Designing a minibinder against hemerythrin

The binder covered a helical surface of hemerythrin from Ignavibacteriota, where exposed hydrophobic side chains lay among small polar residues and several carboxylates. All structures and binding outcomes described here were computed, not measured.

Target sequence: MEESMALINWEEKFQVNLNLIDNQHKKLVAILNRLHESMSKGKGGEVLESVIKDLITYTKTHFADEEKLMIENKYSQYDSHFIEHSNFITKVEQVYNDLSAGKIGLSMELMYFLKNWLLNHIMVVDKKFGDFMQTKSCA

Starting binder, 73 residues: MVEKIFDEFLEKYKDNPKLQEALKEMRKLWRKGEFTAEKFIELLRKYAPDLADEVYKEAVKAYRKIYNAILNQ

Predicted complex (target, then binder):
Amino acid sequence: MEESMALINWEEKFQVNLNLIDNQHKKLVAILNRLHESMSKGKGGEVLESVIKDLITYTKTHFADEEKLMIENKYSQYDSHFIEHSNFITKVEQVYNDLSAGKIGLSMELMYFLKNWLLNHIMVVDKKFGDFMQTKSCA
Amino acid sequence: MVEKIFDEFLEKYKDNPKLQEALKEMRKLWRKGEFTAEKFIELLRKYAPDLADEVYKEAVKAYRKIYNAILNQ
């Protein structure tokens, strides 16, 4: 009964077929679902700020791990992937700062922005890296 | 800070209407969470092929400065 209430239900098509990265993507989805659930239950701003800070912290870890793999494997599209990472983290940092300053509240529009970005990044941008790694992992 | 990158590029290339169109379209996609670097370079090459690679390289540099600042906070 609860599956229809989550912002994002994990699907097989989200897999990029790199175990570390797939697990990190599942955790990012879980953090977004927690943020959405907290907002839906009317949790106070301090709870929402804490979840957004968790998102920022884990996103930085995830991006650093991906970028390390890309550099180590000489992924030719690293610069374009880097732009994607920079766009997201900049937006989330802006949201955190504005929320902390009392300038905004969390909204469903923002939740849909975060959802759409993450899913597009996973299914299009990270998928290309996953495919690249499959061709290299024949060793 | 990313919106400032779009604003700066729109001003820098204000005399190129097709590049203006591409940059504005990409800004809309960024605001919707649908931005990809692949779409960006594709639109640049479609509308301003002579400048596409130069503009893309400058964008990478601008994004790198932002990202490095974030990682160092």
């Amino acid at each position: 009964m609860e599956e229809s209430m989550a912002l994002i239900n994990w699907e097989e098509k989200f897999q990029v077929n790199l175990n570390l990265i797939d697990n990190q993507h599942k955790k990012l989805v879980a953090i977004l679902n927690r943020l959405h659930e907290s907002m839906s239950k009317g949790k106070g701003g301090e709870v929402l700020e804490s979840v957004i800070k968790d998102l920022i912290t884990y996103t930085k870890t995830h991006f650093a791990d991906e970028e390390k793999l890309m550099i180590e494997n000489k992924y030719s599209q690293y610069d374009s992937h880097f732009i994607e990472h920079s766009n997201f983290i900049t937006k989330v940092e802006q949201v955190y700062n504005d929320l902390s300053a009392g300038k905004i509240g969390l909204s469903m529009e923002l939740m849909y922005f975060l959802k759409n970005w993450l899913l597009n990044h996973i299914m299009v941008v990270d998928k290309k890296f996953g495919d690249f790694m499959q061709t290299k992992s024949c060793a | 800070m990313v919106e400032k990158i779009f604003d700066e590029f729109l001003e820098k290339y204000k005399d190129n209407p097709k590049l203006q169109e591409a940059l504005k379209e990409m800004r809309k996609l960024w605001r919707k969470g649908e931005f990809t670097a692949e779409k960006f370079i594709e639109l640049l090459r479609k509308y301003a092929p002579d400048l596409a690679d130069e503009v893309y390289k400058e964008a990478v540099k601008a994004y790198r400065k932002i990202y490095n600042a974030i990682l160092n906070q």

The binder's fourth helix ran along the target from D79 to E93, while the start of its third helix reached target S80, E84 and K128. Each variant was made from the best design so far, called the baseline, and compared with it.

1. V2M/Y67T changed a helix 1 valine lying against target N87 and T90, and a helix 4 tyrosine that hydrogen-bonded to target E67 and touched F82, H85, S86 and I89. Computed binding went down. No reliable pose emerged, and neither mutation could be singled out.

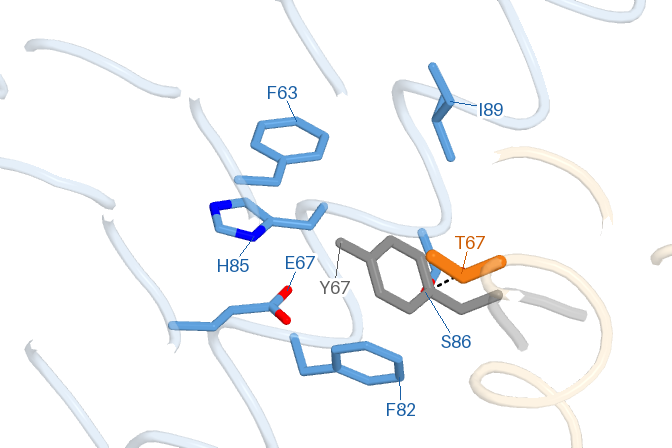
Y67T near target E67, F82 and S86, with the old side chain gray, the new one orange and target residues blue. These views use one predicted model apiece and draw its polar contacts as dashes; the description keeps to bonds found in a majority of the models.

2. Y67R replaced the same tyrosine, beside target E67 and F82, on its own. It was predicted to be beneficial and became the baseline. The arginine formed a salt bridge with target E67, hydrogen-bonded to S86 and still touched F82. Charge pairing probably outweighed the reduced packing and the loss of binder W30's hydrogen bond to target N87.

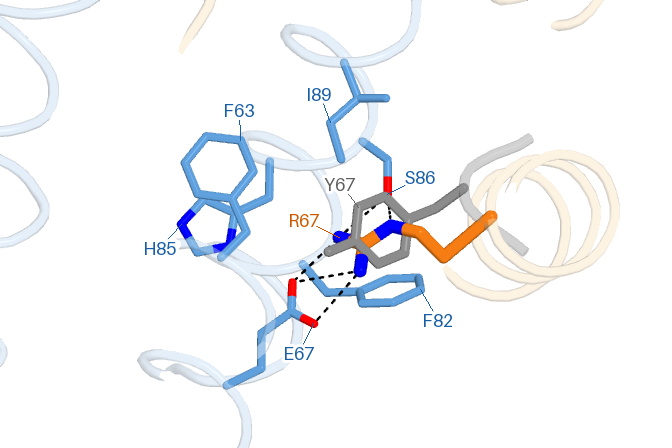
Y67R beside target E67, F82 and S86.

3. E38H/R67Y replaced the helix 3 glutamate paired with target K128 and the arginine paired with target E67. The variant ranked far lower, with no dependable placement. Since it amounted to the starting design plus E38H, the histidine probably added to the cost of losing the arginine.

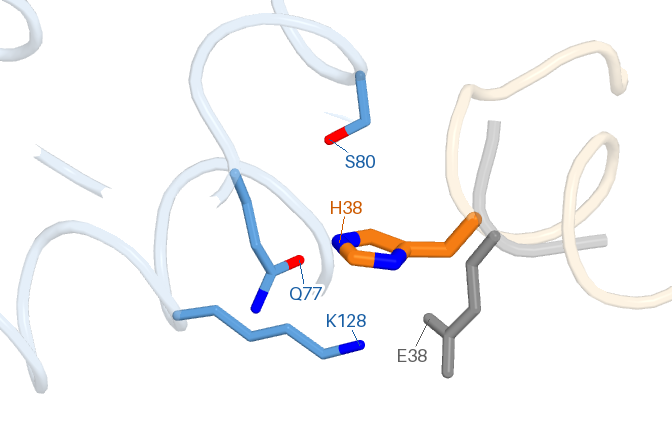
E38H near target Q77, S80 and K128.

4. Y56W enlarged a helix 4 aromatic that rested on target I83. Computed binding went up, and the mutation was kept. The tryptophan spread across target D79, S80 and I83, suggesting that the broader ring covered this patch better. Further along, binder R67 gained a hydrogen bond to the backbone of target F82, and binder Q73 one to target E93.

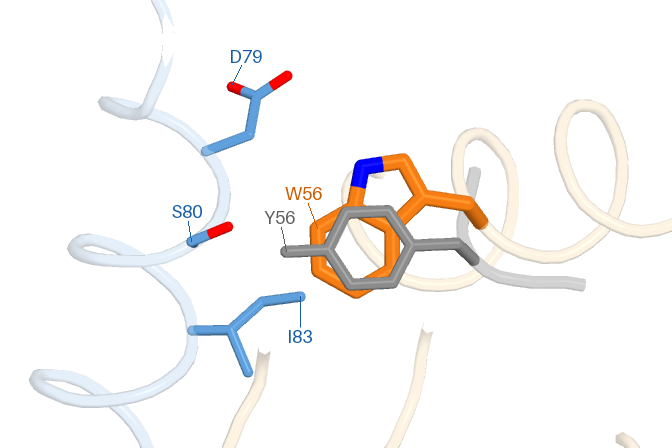
Y56W with target D79, S80 and I83.

5. T36Y/Y63G altered a loop threonine grazing target E84 and a helix 4 tyrosine that lay over target F82, I83 and S86 and hydrogen-bonded to N87. The pair was predicted to be strongly deleterious, and its pose was uncertain. Glycine, which lacks a side chain and loosens helices, was the likelier cause, though it was not tested alone.

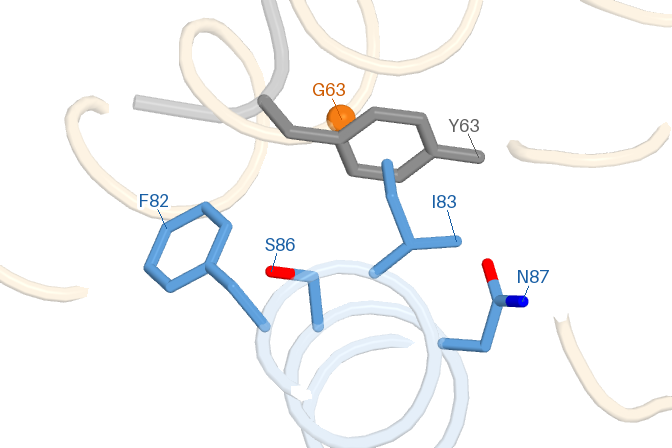
Y63G with target F82, I83, S86 and N87.

6. A37V/W56I changed the helix 3 alanine tucked against target S80 and E84, and the tryptophan covering target D79, S80 and I83. Computed binding fell sharply. No clear pose remained; crowding by valine and the loss of the broad ring were both plausible reasons.

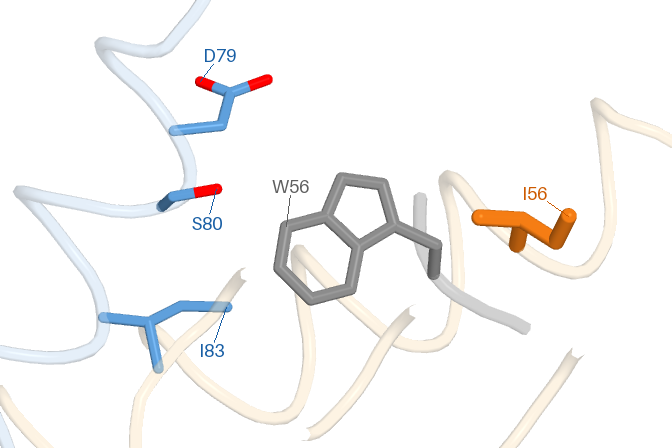
W56I with target D79, S80 and I83.

7. E38A/R67F put nonpolar side chains in place of the binder's partners for target K128 and E67. This was predicted to destabilize the complex greatly. The binder could not be placed reliably, perhaps because neither salt bridge was possible any longer.

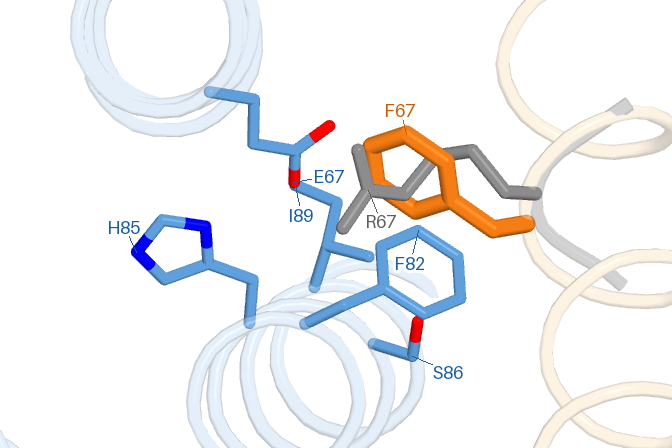
R67F near target E67, F82 and S86.

8. R67V shortened the side chain that reached target E67, F82 and S86. It ranked lower. Valine still touched target F82 and S86, but offered neither a charge nor side-chain hydrogen bonds, so packing alone seemed a poor substitute for the arginine's polar contacts.

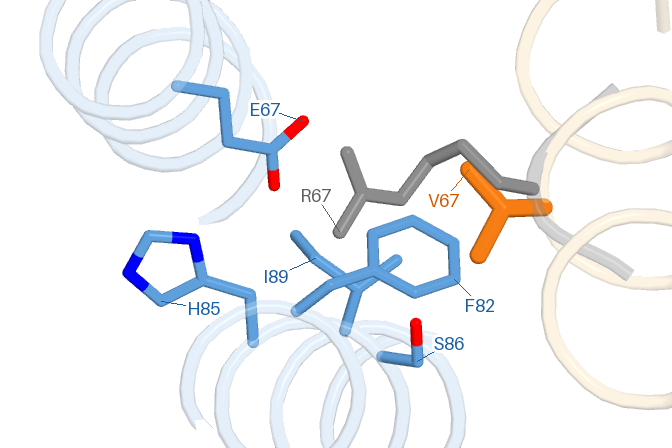
R67V near target E67, F82 and S86.

9. I70Y replaced a helix 4 isoleucine in contact with target K60 and I89. The mutation was predicted to be deleterious. Tyrosine lay against target E93 instead, and the hydrogen bonds from binder Q73 to that glutamate and from binder R67 to target F82 disappeared. The ring was probably too bulky for the isoleucine's place.

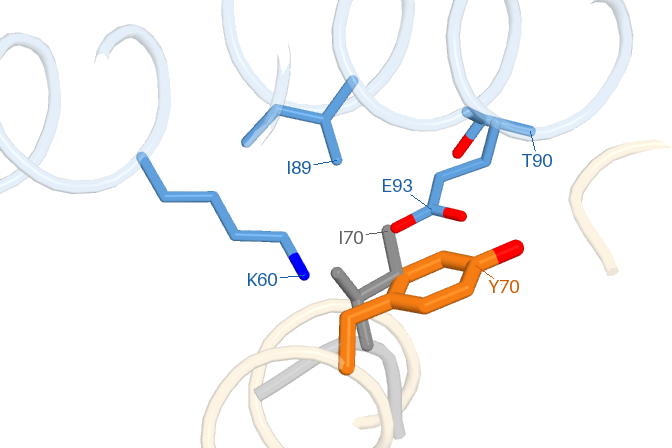
I70Y among target K60, I89, T90 and E93.

10. G33Y/Y63L changed a loop glycine just within reach of target F113 and the tyrosine hydrogen-bonded to target N87. The predicted effect was neutral, so the baseline stayed. Binder Y33 met target K91, E109, L110 and F113, while binder L63 kept only target I83 and S86. Binder E38 and R64 lost their salt bridges. Gains on the new patch may have offset losses on the old one.

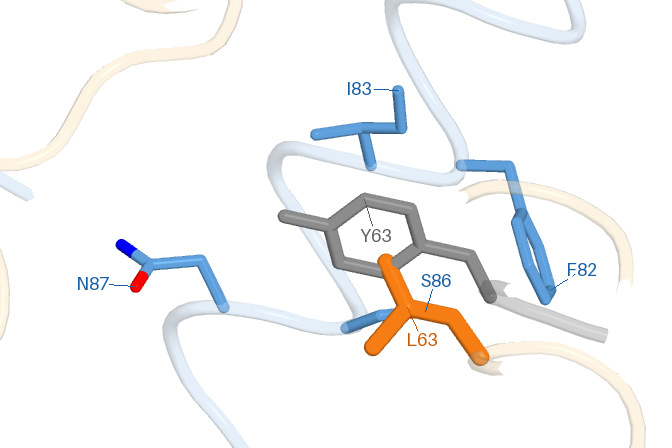
Y63L with target F82, I83, S86 and N87.

11. W30Y/T36R changed a helix 2 tryptophan and a loop threonine that only brushed target N87 and E84, respectively. The variant ranked higher, and both mutations were carried forward. Binder Y30 settled against target N87 as binder F35 left it, while R36 still only skimmed target E84. Closer packing or charge attraction could have helped.

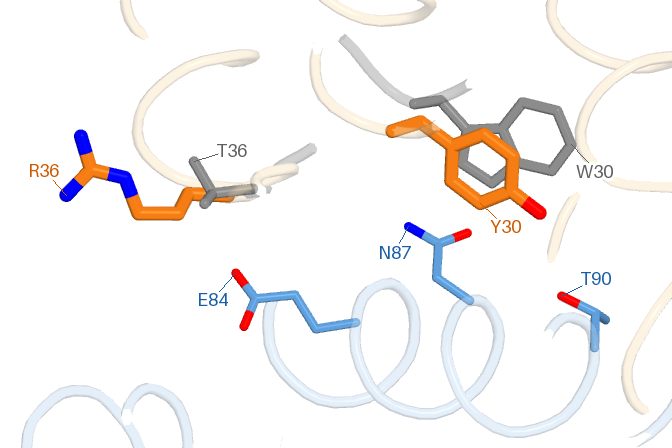
W30Y/T36R near target E84, N87 and T90.

12. R67E reversed the charge of the binder residue paired with target E67. Computed binding dropped steeply, and no trustworthy pose was found. Exchanging a salt bridge for repulsion between carboxylates was the likely reason.

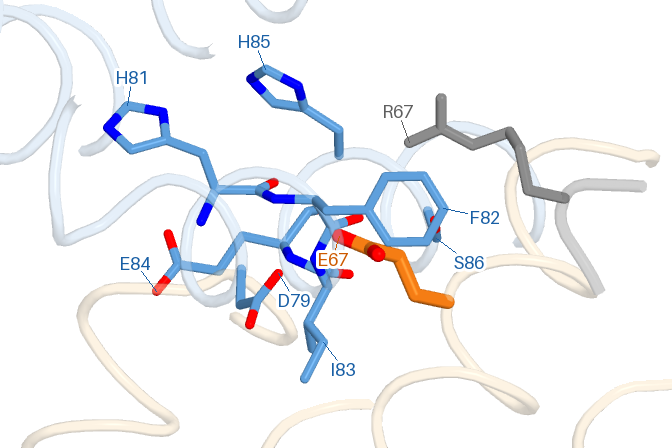
R67E with target F82, H85 and S86.

13. Y63R/R67H replaced neighbours on helix 4 that both contacted target F82 and S86, and that bonded to target N87 and E67, respectively. The variant ranked far lower and had no well-defined pose. Histidine, shorter and mostly uncharged, probably could not replace arginine, although losing the ring at binder position 63 may also have mattered.

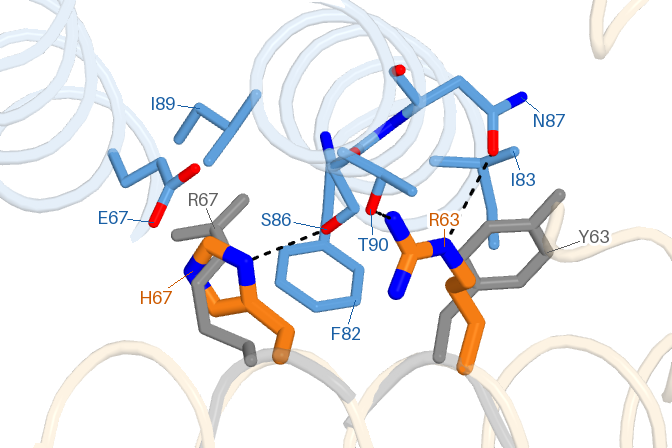
Y63R/R67H with target E67, F82, S86 and N87.

14. R31W changed a helix 2 arginine in marginal contact with target F113. Computed binding was essentially unchanged, and the mutation was not kept. Tryptophan made no persistent contact with the target, consistent with a position outside the working interface.

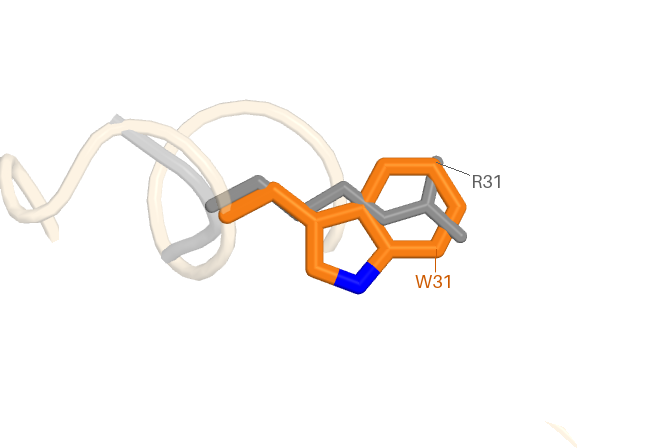
R31W, with no target residue near enough to be drawn.

15. I66V/I70L altered helix 4 isoleucines, the first grazing target T90 and the second resting on I89. The pair was predicted to stabilize the complex and became the baseline. Binder V66 remained peripheral, whereas L70 kept the contact with target I89 and added a backbone hydrogen bond to target K60. The helix end may have seated better, but neither mutation was tested separately.

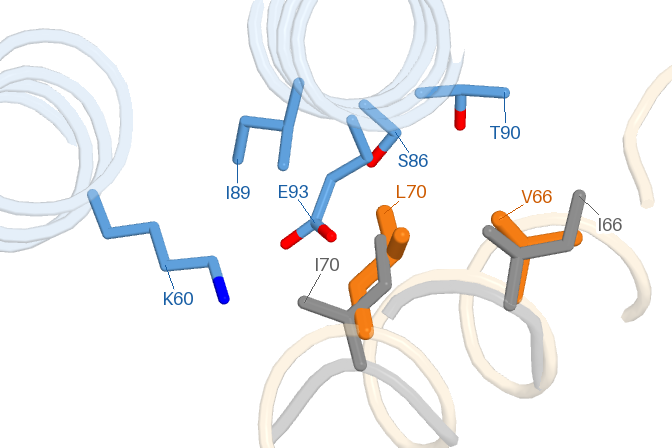
I66V/I70L near target K60, I89 and T90.

16. R64F/R67N replaced the helix 4 arginines that paired with target D79 and E67 and lay against F82. It was predicted to be highly deleterious. The binding geometry was unresolved, plausibly because these acidic target residues had lost their positive partners.

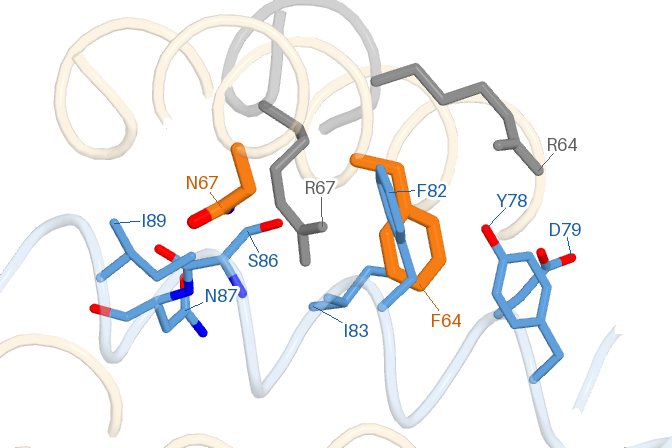
R64F/R67N near target D79, F82 and S86.

17. Y63W enlarged the ring spanning target F82, I83, S86 and N87. It ranked about level with the baseline, which was retained. Tryptophan kept the contact with target I83 and a hydrogen bond to N87, apparently enough despite its narrower footprint.

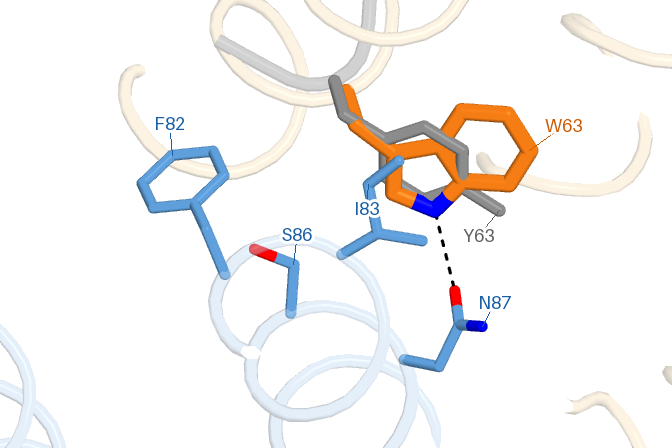
Y63W with target F82, I83, S86 and N87.

18. A37N replaced the alanine that sat against target S80 and made a backbone hydrogen bond to E84. Computed binding went down markedly. Asparagine hydrogen-bonded to target S80 and touched I83, but the bond to E84 was lost, and binder E38 came close to that like-charged residue. The larger side chain probably shifted the start of helix 3 unfavorably.

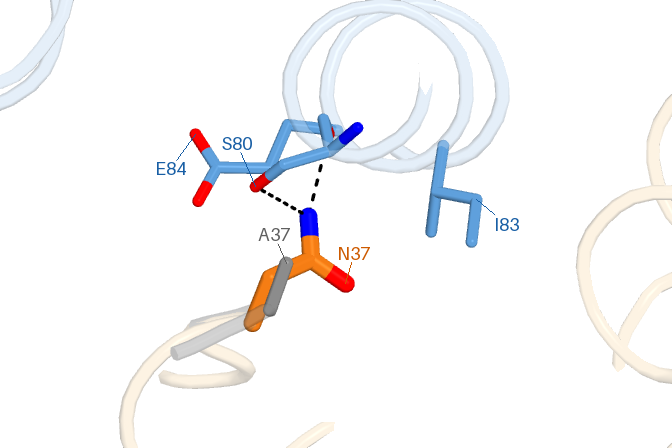
A37N beside target S80, I83 and E84.

The best design was variant 15, carrying W30Y/T36R/Y56W/I66V/Y67R/I70L. Its predicted binding ranked far above that of the starting design, and its confidently modelled interface included a salt bridge from binder R36 to target E84.

Final sequence: MVEKIFDEFLEKYKDNPKLQEALKEMRKLYRKGEFRAEKFIELLRKYAPDLADEVWKEAVKAYRKVRNALLNQ

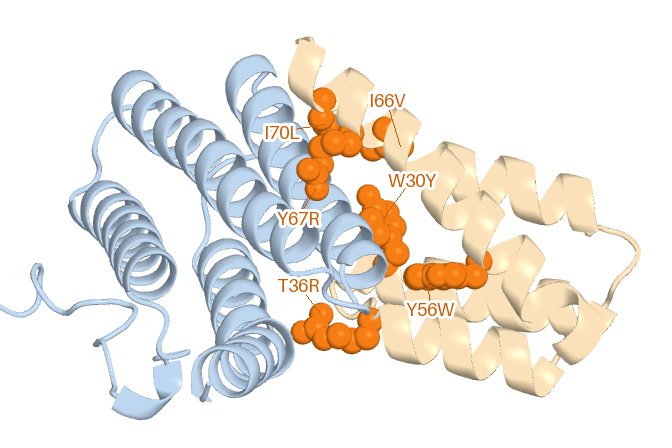
The final complex, with the target pale blue, the binder pale orange and side chains that differ from the start as orange spheres.

Overall, the predictions favored a binder that packed along target F82, I83 and I89 while pairing with the surrounding charges. The clearest preference was for arginine at binder position 67, facing target E67. Binder R64, R36 and E38 complemented target D79, E84 and K128, though their separate contributions were less certain. For packing, the predictions favored tryptophan at binder position 56 and an aliphatic residue at 70, while 63 accepted either tyrosine or tryptophan, each able to hydrogen-bond to target N87. Binder position 37 did best as a small alanine, keeping its backbone bond to target E84.

The predictions disfavored an acidic or short nonpolar residue at binder position 67, tyrosine at 70 and larger side chains at 37, where even new hydrogen bonds did not make up for the disturbed fit.